The binder, a nanobody, covers a strand-rich face of enoyl-CoA hydratase from Aerococcus, where greasy side chains sit among charged and polar ones and loops border the strands. Enzymes of this family add water across a double bond in fatty acyl-CoA molecules. The structures and binding effects described here are all computed predictions; none was measured.

Target sequence: MEEKQNQKRRFQVGDTFSTTESFRERDIMLYMGVTDDHNPLYLPGREGAQIPPIALIGAVTRTVSGQFPGPNSDLVELNFTINNPIYHHVTLTFHFEILRVDELKGYLTIHVITNNETTGEKNVMDAMITVLPQYMDH

Starting nanobody: QVQLQESGGGLVQAGGSLRLSCAASAALSEFVYMGWYRQAPGKERAAAAAAFRNGRTFAADSVKGRFTISRDNAKNTVYLQMNSLKPEDTAVYYCAARSLDDGLKTYWGQGTQVTVSS

Predicted starting complex, target first:
């Protein structure tokens, strides 16, 4: 019987994953609503409106939970920096790379680089995360 | 295509110091990070320390406080100052630079041996 990929996967230094995200104005308003963060910088329609940082963090954590490393992964540390302003109506690609695998405890250190495909700006956001992936029991 | 030229490895007694250098054929601003991976016998290659374009640095827990990474943008060079060396630091050290291009390609040096005798 074939096993689900995440249940058997062993991650290695140099493993990568990429995902692409666009934020609709509806999604930006939902982020602002659930966080009660009404910073005018984020308001759709404002000249120079920026994507709220929580939406960028959400794309990272959703990827951790869903795909890399995947379901049941425990995010234990996140450090991120926005290097350039990220405005509405852009497409972003998030690139994940494993820099370190703790063989004894199973923690992964993952570097995340975000590129703005719409403007051509690279490395607009940069993150370092620590994750404990869920491996299948043996 | 980017070339990386490493130098500074060698044999040293425990407690000693070494400084590794890695010169890139391109401006350092073209890389997301430059740094050093190491591979000890029988172990997987792992990042030891890295200097990021945005000023962040990374150091593995095993080398924190002992290894310092720095950049010289005018010379397109990163340095790894390794102090208080221990026998477990014995490894081949590879310079790595991750490009900002579409593929985020990683360029590698040829490796330099660091050996720490007890």
């Amino acid at each position: 019987m074939e096993e689900k990929q995440n249940q058997k996967r062993r991650f290695q230094v140099g493993d990568t994953f990429s995902t692409t995200e666009s934020f609709r104005e509806r999604d930006i308003m939902l982020y602002m609503g659930v966080t009660d963060d009404h910073n005018p910088l984020y308001l759709p329609g404002r000249e120079g409106a920026q994507i709220p940082p929580i939406a960028l963090i959400g794309a990272v954590t959703r990827t951790v939970s869903g795909q890399f490393p995947g379901p049941n992964s425990d995010l234990v540390e996140l450090n991120f920096t926005i290097n350039n302003p990220i405005y509405h109506h852009v497409t972003l690609t998030f690139h994940f790379e494993i820099l370190r695998v703790d063989e004894l405890k199973g923690y992964l250190t993952i570097h995340v680089i975000t590129n703005n495909e719409t403007t051509g700006e690279k490395n607009v956001m940069d993150a370092m995360i620590t994750v404990l992936p869920q491996y299948m029991d043996h | 295509q980017v070339q990386l030229q490493e130098s500074g490895g060698g044999l040293v007694q425990a407690g000693g110091s070494l400084r590794l250098s890695c010169a890139a054929s391109a401006a350092l601003s073209e890389f997301v990070y430059m740094g050093w991976y190491r591979q000890a016998p029988g172990k997987e290659r792992a990042a030891a320390a890295a200097a990021f374009r945005n000023g962040r640095t990374f150091a593995a827990d095993s080398v924190k406080g002992r290894f310092t990474i720095s950049r010289d943008n005018a010379k397109n060079t990163v340095y790894l100052q390794m102090n208080s060396l221990k026998p477990e630091d014995t490894a081949v050290y590879y310079c790595a630079a991750r490009s900002l291009d579409d593929g985020l390609k990683t360029y590698w040096g040829q490796g330099t041996q660091v050996t720490v005798s007890s």

Residues are numbered sequentially along each chain, not by an antibody scheme. On the target, strand residues L99, H111, I113 and M128 offer mostly greasy or aromatic surface, E97 and D126 add negative charge, and loop residues N83, K122 and N123 lie toward the edge. The nanobody meets them with its three CDR loops and part of its framework. Each candidate below was built on the running best.

### F58W

F58, in the binder's CDR2, packed against the target's T109. The mutation swapped one aromatic ring for a larger one. It was predicted to strengthen binding, and W58 became part of the running best. In the model, W58 kept T109 and also reached M128, while the neighboring R56 lost its salt bridge with D126. The wider greasy contact probably outweighed that loss.

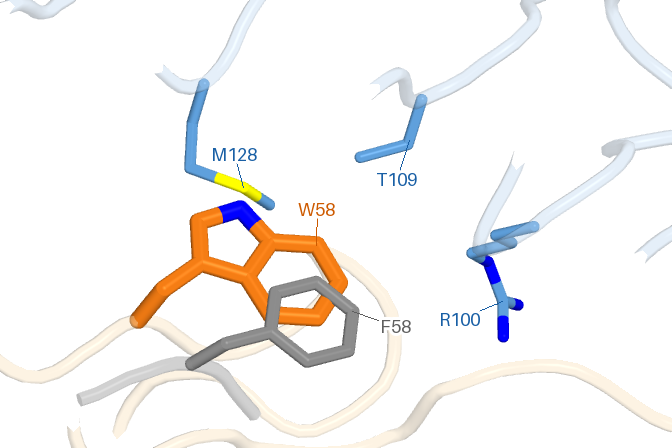
F58W, with the old side chain in gray, the new one in orange and target residues R100, T109 and M128 in blue. Here and below, any dashes link polar atoms that lie close in one sampled model; the description keeps to bonds found in a majority of the models.

### D101E + G103V

Both mutations fell in CDR3. D101 made only slight contact with the target's K122, and G103 had no lasting contact at all. Together they were predicted to destabilize the complex severely, so the running best stood. The model could not place this candidate reliably on the target. Valine is bulkier than glycine and may have disturbed the loop, but the pair alone cannot say which mutation did the harm.

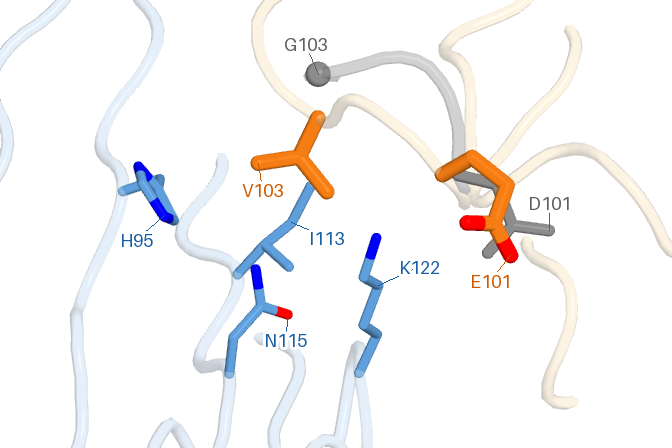
D101E and G103V laid onto the earlier design's pose, near target residues H95, I113, N115 and K122.

### F52L

F52, in CDR2, packed on H111 and M128 of the target. Leucine is still greasy but has no aromatic ring. The change was predicted to weaken binding by a wide margin and was dropped. No trustworthy placement emerged for the complex. The likely reason is that leucine fills this spot less well than the flat, larger phenylalanine.

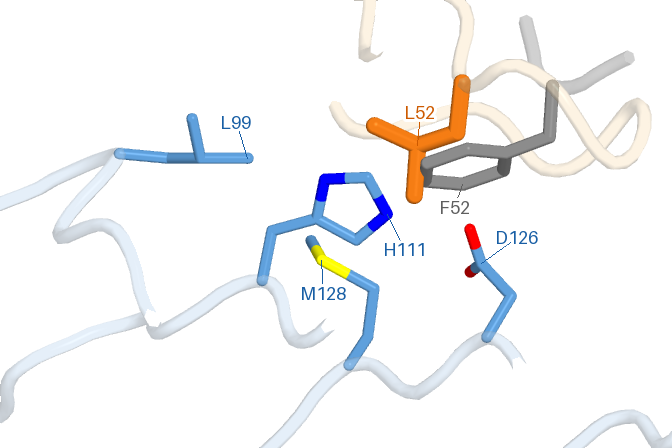
F52L beside target residues L99, H111, D126 and M128.

### R56N

R56, also in CDR2, hydrogen-bonded to the target's T81. Asparagine can hydrogen-bond too, but it is shorter and carries no charge. The candidate was predicted to destabilize the complex strongly, and R56 stayed. With the modelled pose uncertain, the contacts do not show why; lost reach or lost charge are both possible.

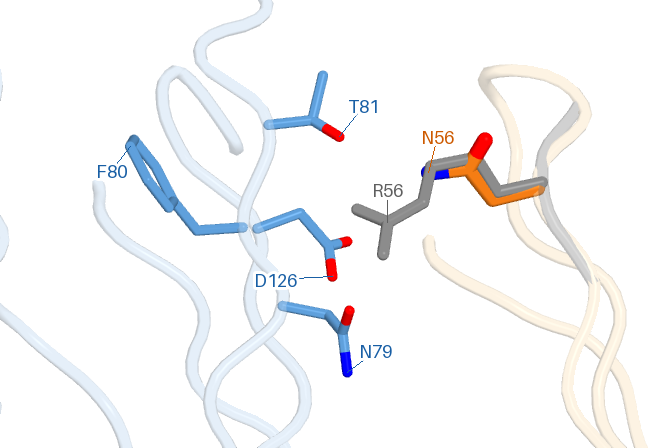
R56N laid onto the earlier design's pose, with target residues N79, F80, T81 and D126.

### V32S + L104F

V32 in CDR1 packed on the target's I113, and L104 in CDR3 packed on H95. One mutation replaced a greasy residue with a small polar one; the other put a ring in place of a leucine. Binding was predicted to be far weaker, and neither change was kept. The model found no dependable arrangement. Serine is a poor partner for I113, though the blame cannot be divided between the two.

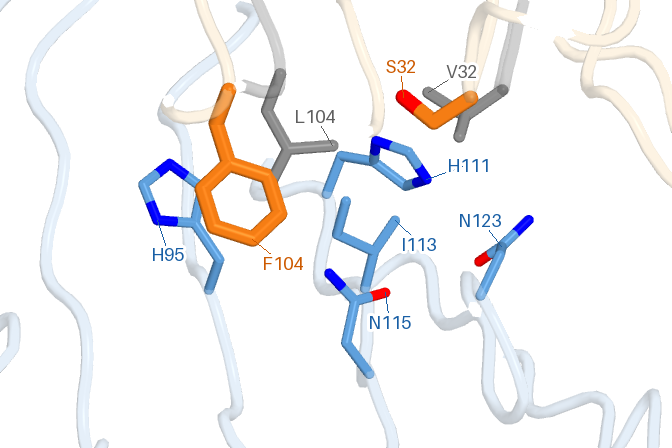
V32S and L104F near target residues H95, H111, I113, N115 and N123.

### N54S

N54, in CDR2, hydrogen-bonded to the target's N83. Serine is smaller but still polar. This candidate was predicted to weaken binding, a plain loss rather than a collapse, so N54 remained. S54 rested against T81 instead, and R56 regained its salt bridge with D126. Losing the bond to N83 may have cost more than that salt bridge returned.

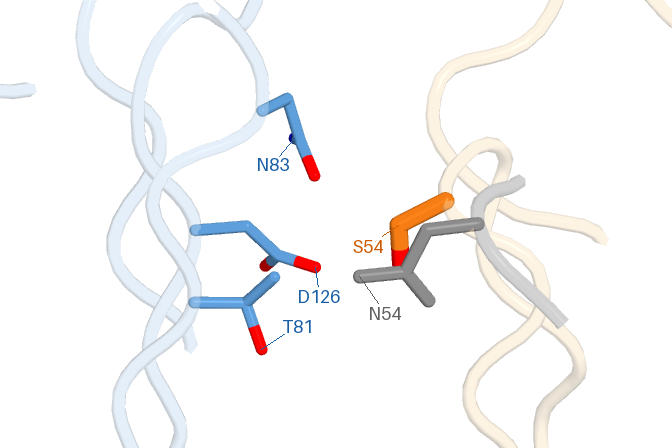
N54S with target residues T81, N83 and D126.

### Y33R

Y33, in CDR1, packed on L99 and H111 of the target, close to the acidic E97. Arginine gave up the aromatic ring for a long, positively charged side chain. The mutation was predicted to stabilize the complex by a large margin, and R33 joined W58 in the running best. R33 kept both packing contacts while adding a salt bridge to E97 and a hydrogen bond to H111. Opposite charges meeting at E97 are the likeliest source of the gain.

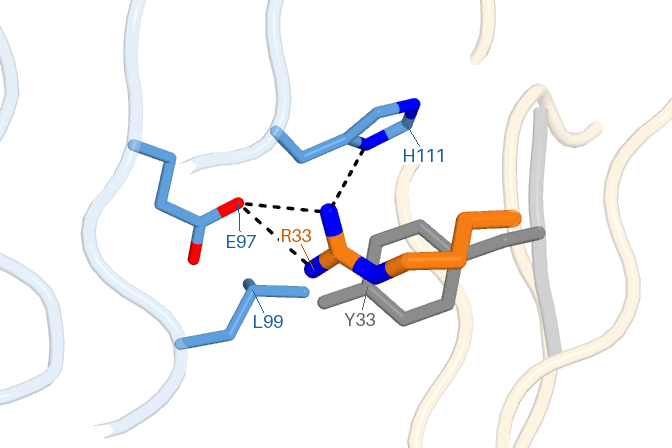
Y33R with target residues E97, L99 and H111.

### D101E

Here D101E was tried without G103V. D101 still only brushed the target's K122. The longer acid was predicted to leave binding about unchanged, and D101 was retained. E101 packed more firmly on K122, but the charge was the same and the extra contact seems to have added little. This makes G103V, or the pairing, the likelier culprit in the earlier double mutant, though the background had since changed.

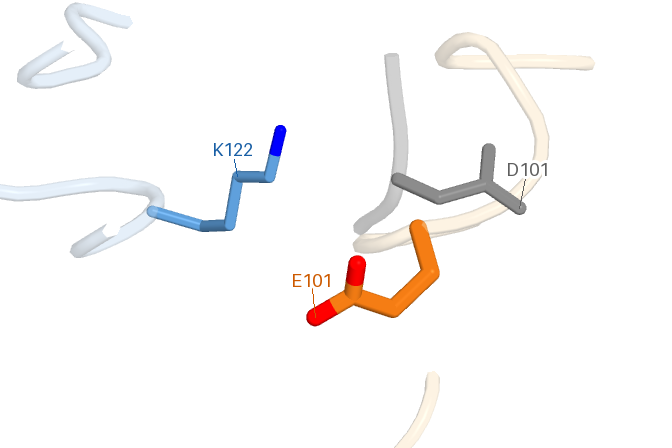
D101E beside target residue K122.

### F52E

F52 still packed on H111 and M128. This time a negatively charged side chain took its place. The complex was predicted to be greatly destabilized, and the mutation was rejected. The model again lost a reliable placement. A charged acid is poorly suited to the greasy contact with M128, which probably explains much of the drop.

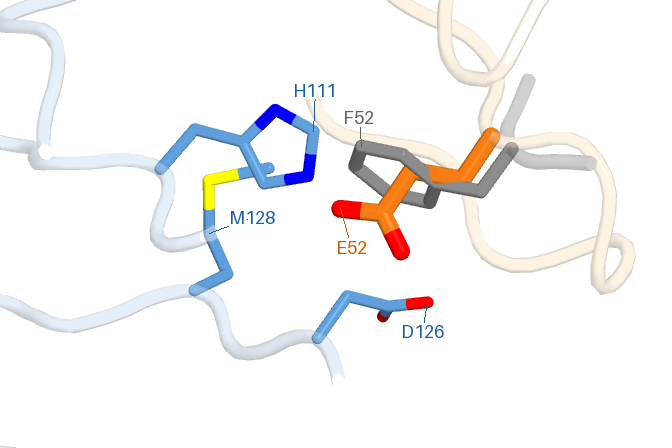
F52E with target residues H111, D126 and M128.

### L100M

L100, in CDR3, packed on the target's K122. Methionine is similarly greasy but more flexible. Predicted binding barely moved, so L100 stayed in place. M100 packed on K122 just as leucine had, which fits an exchange of two side chains with similar size and character.

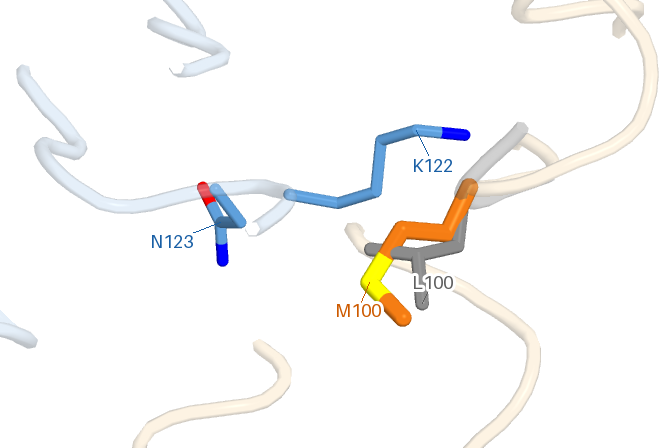
L100M near target residues K122 and N123.

### F52L + L104G

F52 packed on H111 and M128, and L104 on H95. Leucine returned at position 52, while glycine removed the side chain at 104. The pair was predicted to weaken binding severely and went no further. L52 did keep H111 and M128 this time, but G104 only grazed I113. The framework residue A47 also lost its backbone hydrogen bonds to L99 and R100, and small gains elsewhere did not compensate. Lost greasy contact at 104 may have contributed, but the two effects cannot be separated.

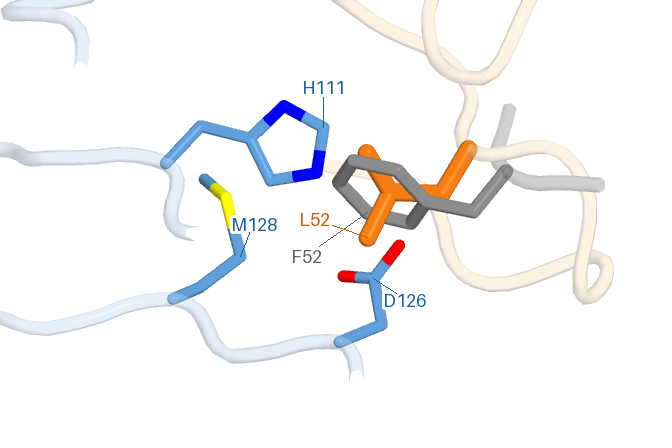
F52L, from the F52L + L104G candidate, with target residues H111, D126 and M128.

### F52L + R53Y

Alongside the familiar F52L, this candidate replaced R53, a CDR2 residue that made only a light contact with the target's N123. It was predicted to destabilize the complex strongly, leaving the running best as it was. The model gave no confident position for either new side chain. Leucine's missing ring is a plausible cause, given the earlier F52L result, while the effect of R53Y stays hidden.

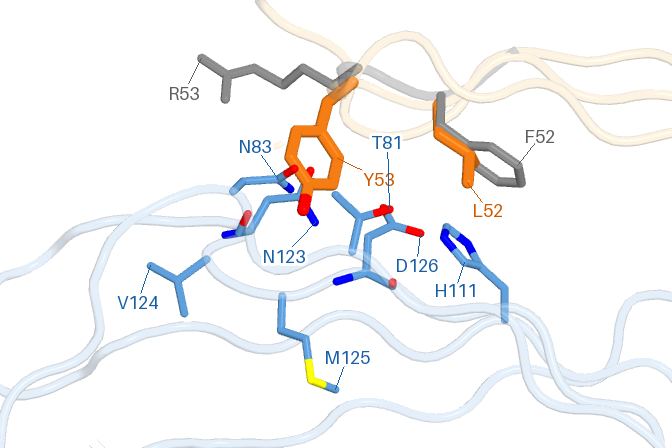
F52L and R53Y laid onto the earlier design's pose, around target residues T81, N83, H111, N123, V124, M125 and D126.

### F52Y + R56F

F52 packed on H111 and M128, and R56 hydrogen-bonded to T81. Tyrosine kept the ring at 52 but added a polar hydroxyl, while phenylalanine removed the charge and hydrogen-bonding ability at 56. Binding was predicted to fall sharply, and both mutations were discarded. No settled pose was available to explain it. Phenylalanine cannot replace the hydrogen bond to T81, but tyrosine may have hurt as well.

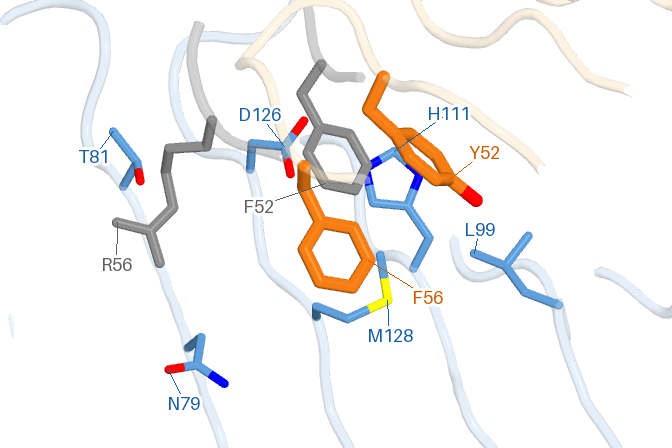
F52Y and R56F near target residues N79, T81, L99, H111, D126 and M128.

### N54S, on the newer background

N54S came up again, now with R33 present. N54 was still hydrogen-bonded to N83. This time the mutation was predicted to make no real difference, and N54 was kept. S54 made only faint contact with T81 and N83. The hydrogen bond to N83 therefore looks helpful at most, with a value that may depend on the rest of the interface.

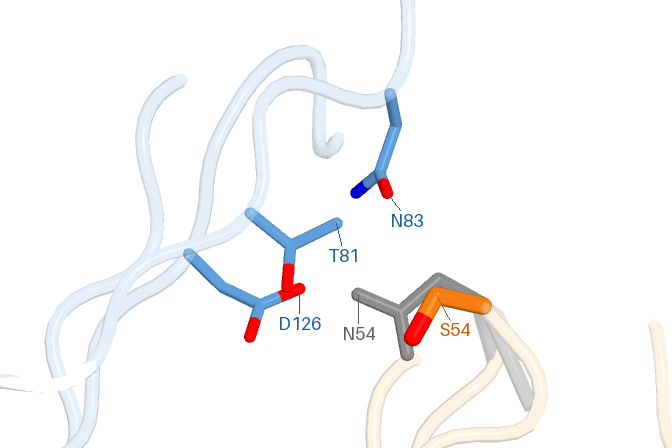
N54S with target residues T81, N83 and D126.

### R53G

R53 touched N123 only lightly, and glycine removed its side chain altogether. The candidate was predicted to weaken binding, so R53 stayed. G53 had no lasting contact with the target. So small a lost contact does not fully explain the drop; glycine's added flexibility in the loop is one possibility.

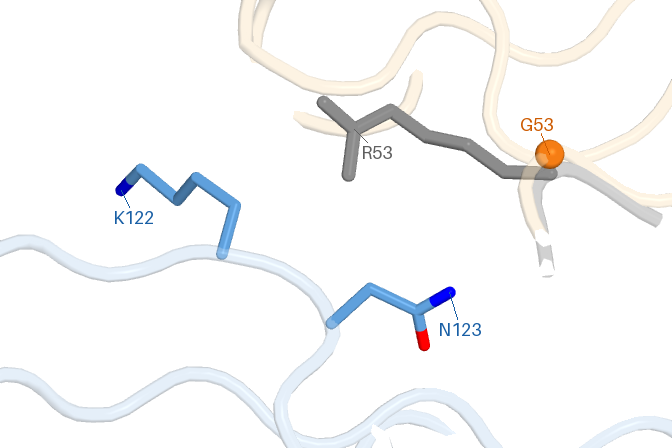
R53G near target residues K122 and N123.

### R56N + R98K

R56 hydrogen-bonded to T81, while R98, in CDR3, packed on E97 and formed a salt bridge with it. Asparagine removed a charge at 56; lysine preserved one at 98. Together they were predicted to strengthen binding, and both entered the running best. N56 kept the bond to T81, and K98 kept the salt bridge to E97. The saved polar contacts fit the result but do not explain the gain. R98K was never tested alone, and R56N had failed alone before R33 was present, so neither earns sole credit.

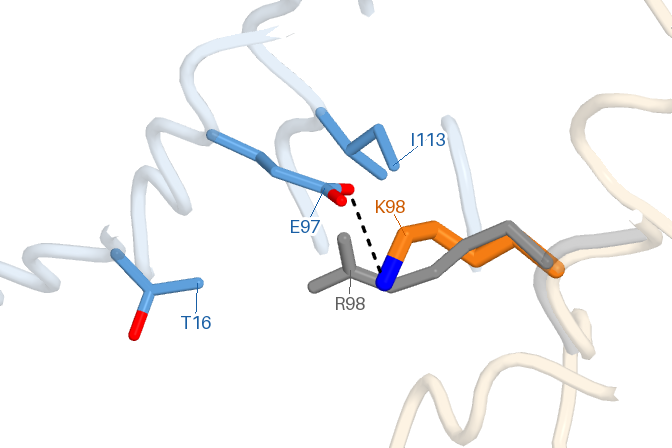
R98K with target residues T16, E97 and I113.

### V32L

V32 now packed on both I113 and N123 of the target. Leucine is greasy too, but larger. It was predicted to destabilize the complex, and V32 was retained. L32 held I113 but lost N123, so the bulkier side chain probably fitted this spot less well.

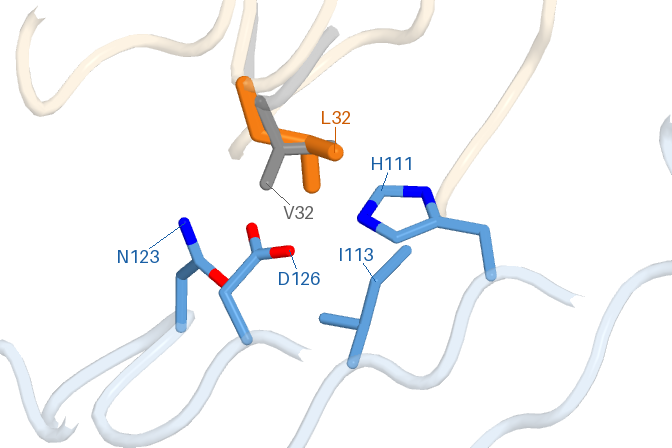
V32L near target residues H111, I113, N123 and D126.

The overall best design was therefore the R56N + R98K candidate, carrying Y33R, R56N, F58W and R98K. It was predicted to bind far more strongly than the starting nanobody, with a confident modelled interface.

Final nanobody: QVQLQESGGGLVQAGGSLRLSCAASAALSEFVRMGWYRQAPGKERAAAAAAFRNGNTWAADSVKGRFTISRDNAKNTVYLQMNSLKPEDTAVYYCAAKSLDDGLKTYWGQGTQVTVSS

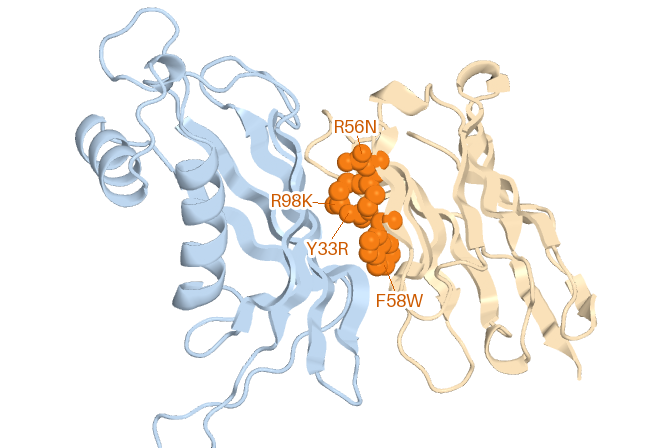
The whole final complex, with the target in pale blue, the binder in pale orange and the changed side chains as orange spheres.

### What this target wants from a binder

The predictions favor positive charge facing E97. R33 gave the clearest large gain, and position 98 held its salt bridge as either arginine or lysine.

Around that charge, the target wants well-fitted greasy contacts. Position 52 favors phenylalanine against H111 and M128: leucine and glutamate each failed alone, while tyrosine failed only in a pair. Position 58 favors tryptophan, which spans T109 and M128. Valine suits position 32 better than leucine, and L104 is best left alone, since its replacements were tested only in losing pairs.

The polar edge is less settled. At 56, a side chain that hydrogen-bonds to T81 looks useful, but asparagine's success depended on its setting. N54 is a sensible choice for N83, though serine was once tolerated. R53 is worth keeping, even if its contacts do not say why.

At K122, leucine or methionine serves at 100, and aspartate or glutamate at 101. Avoid an acid at 52 and lost greasy bulk at the center, and treat valine at 103 with suspicion.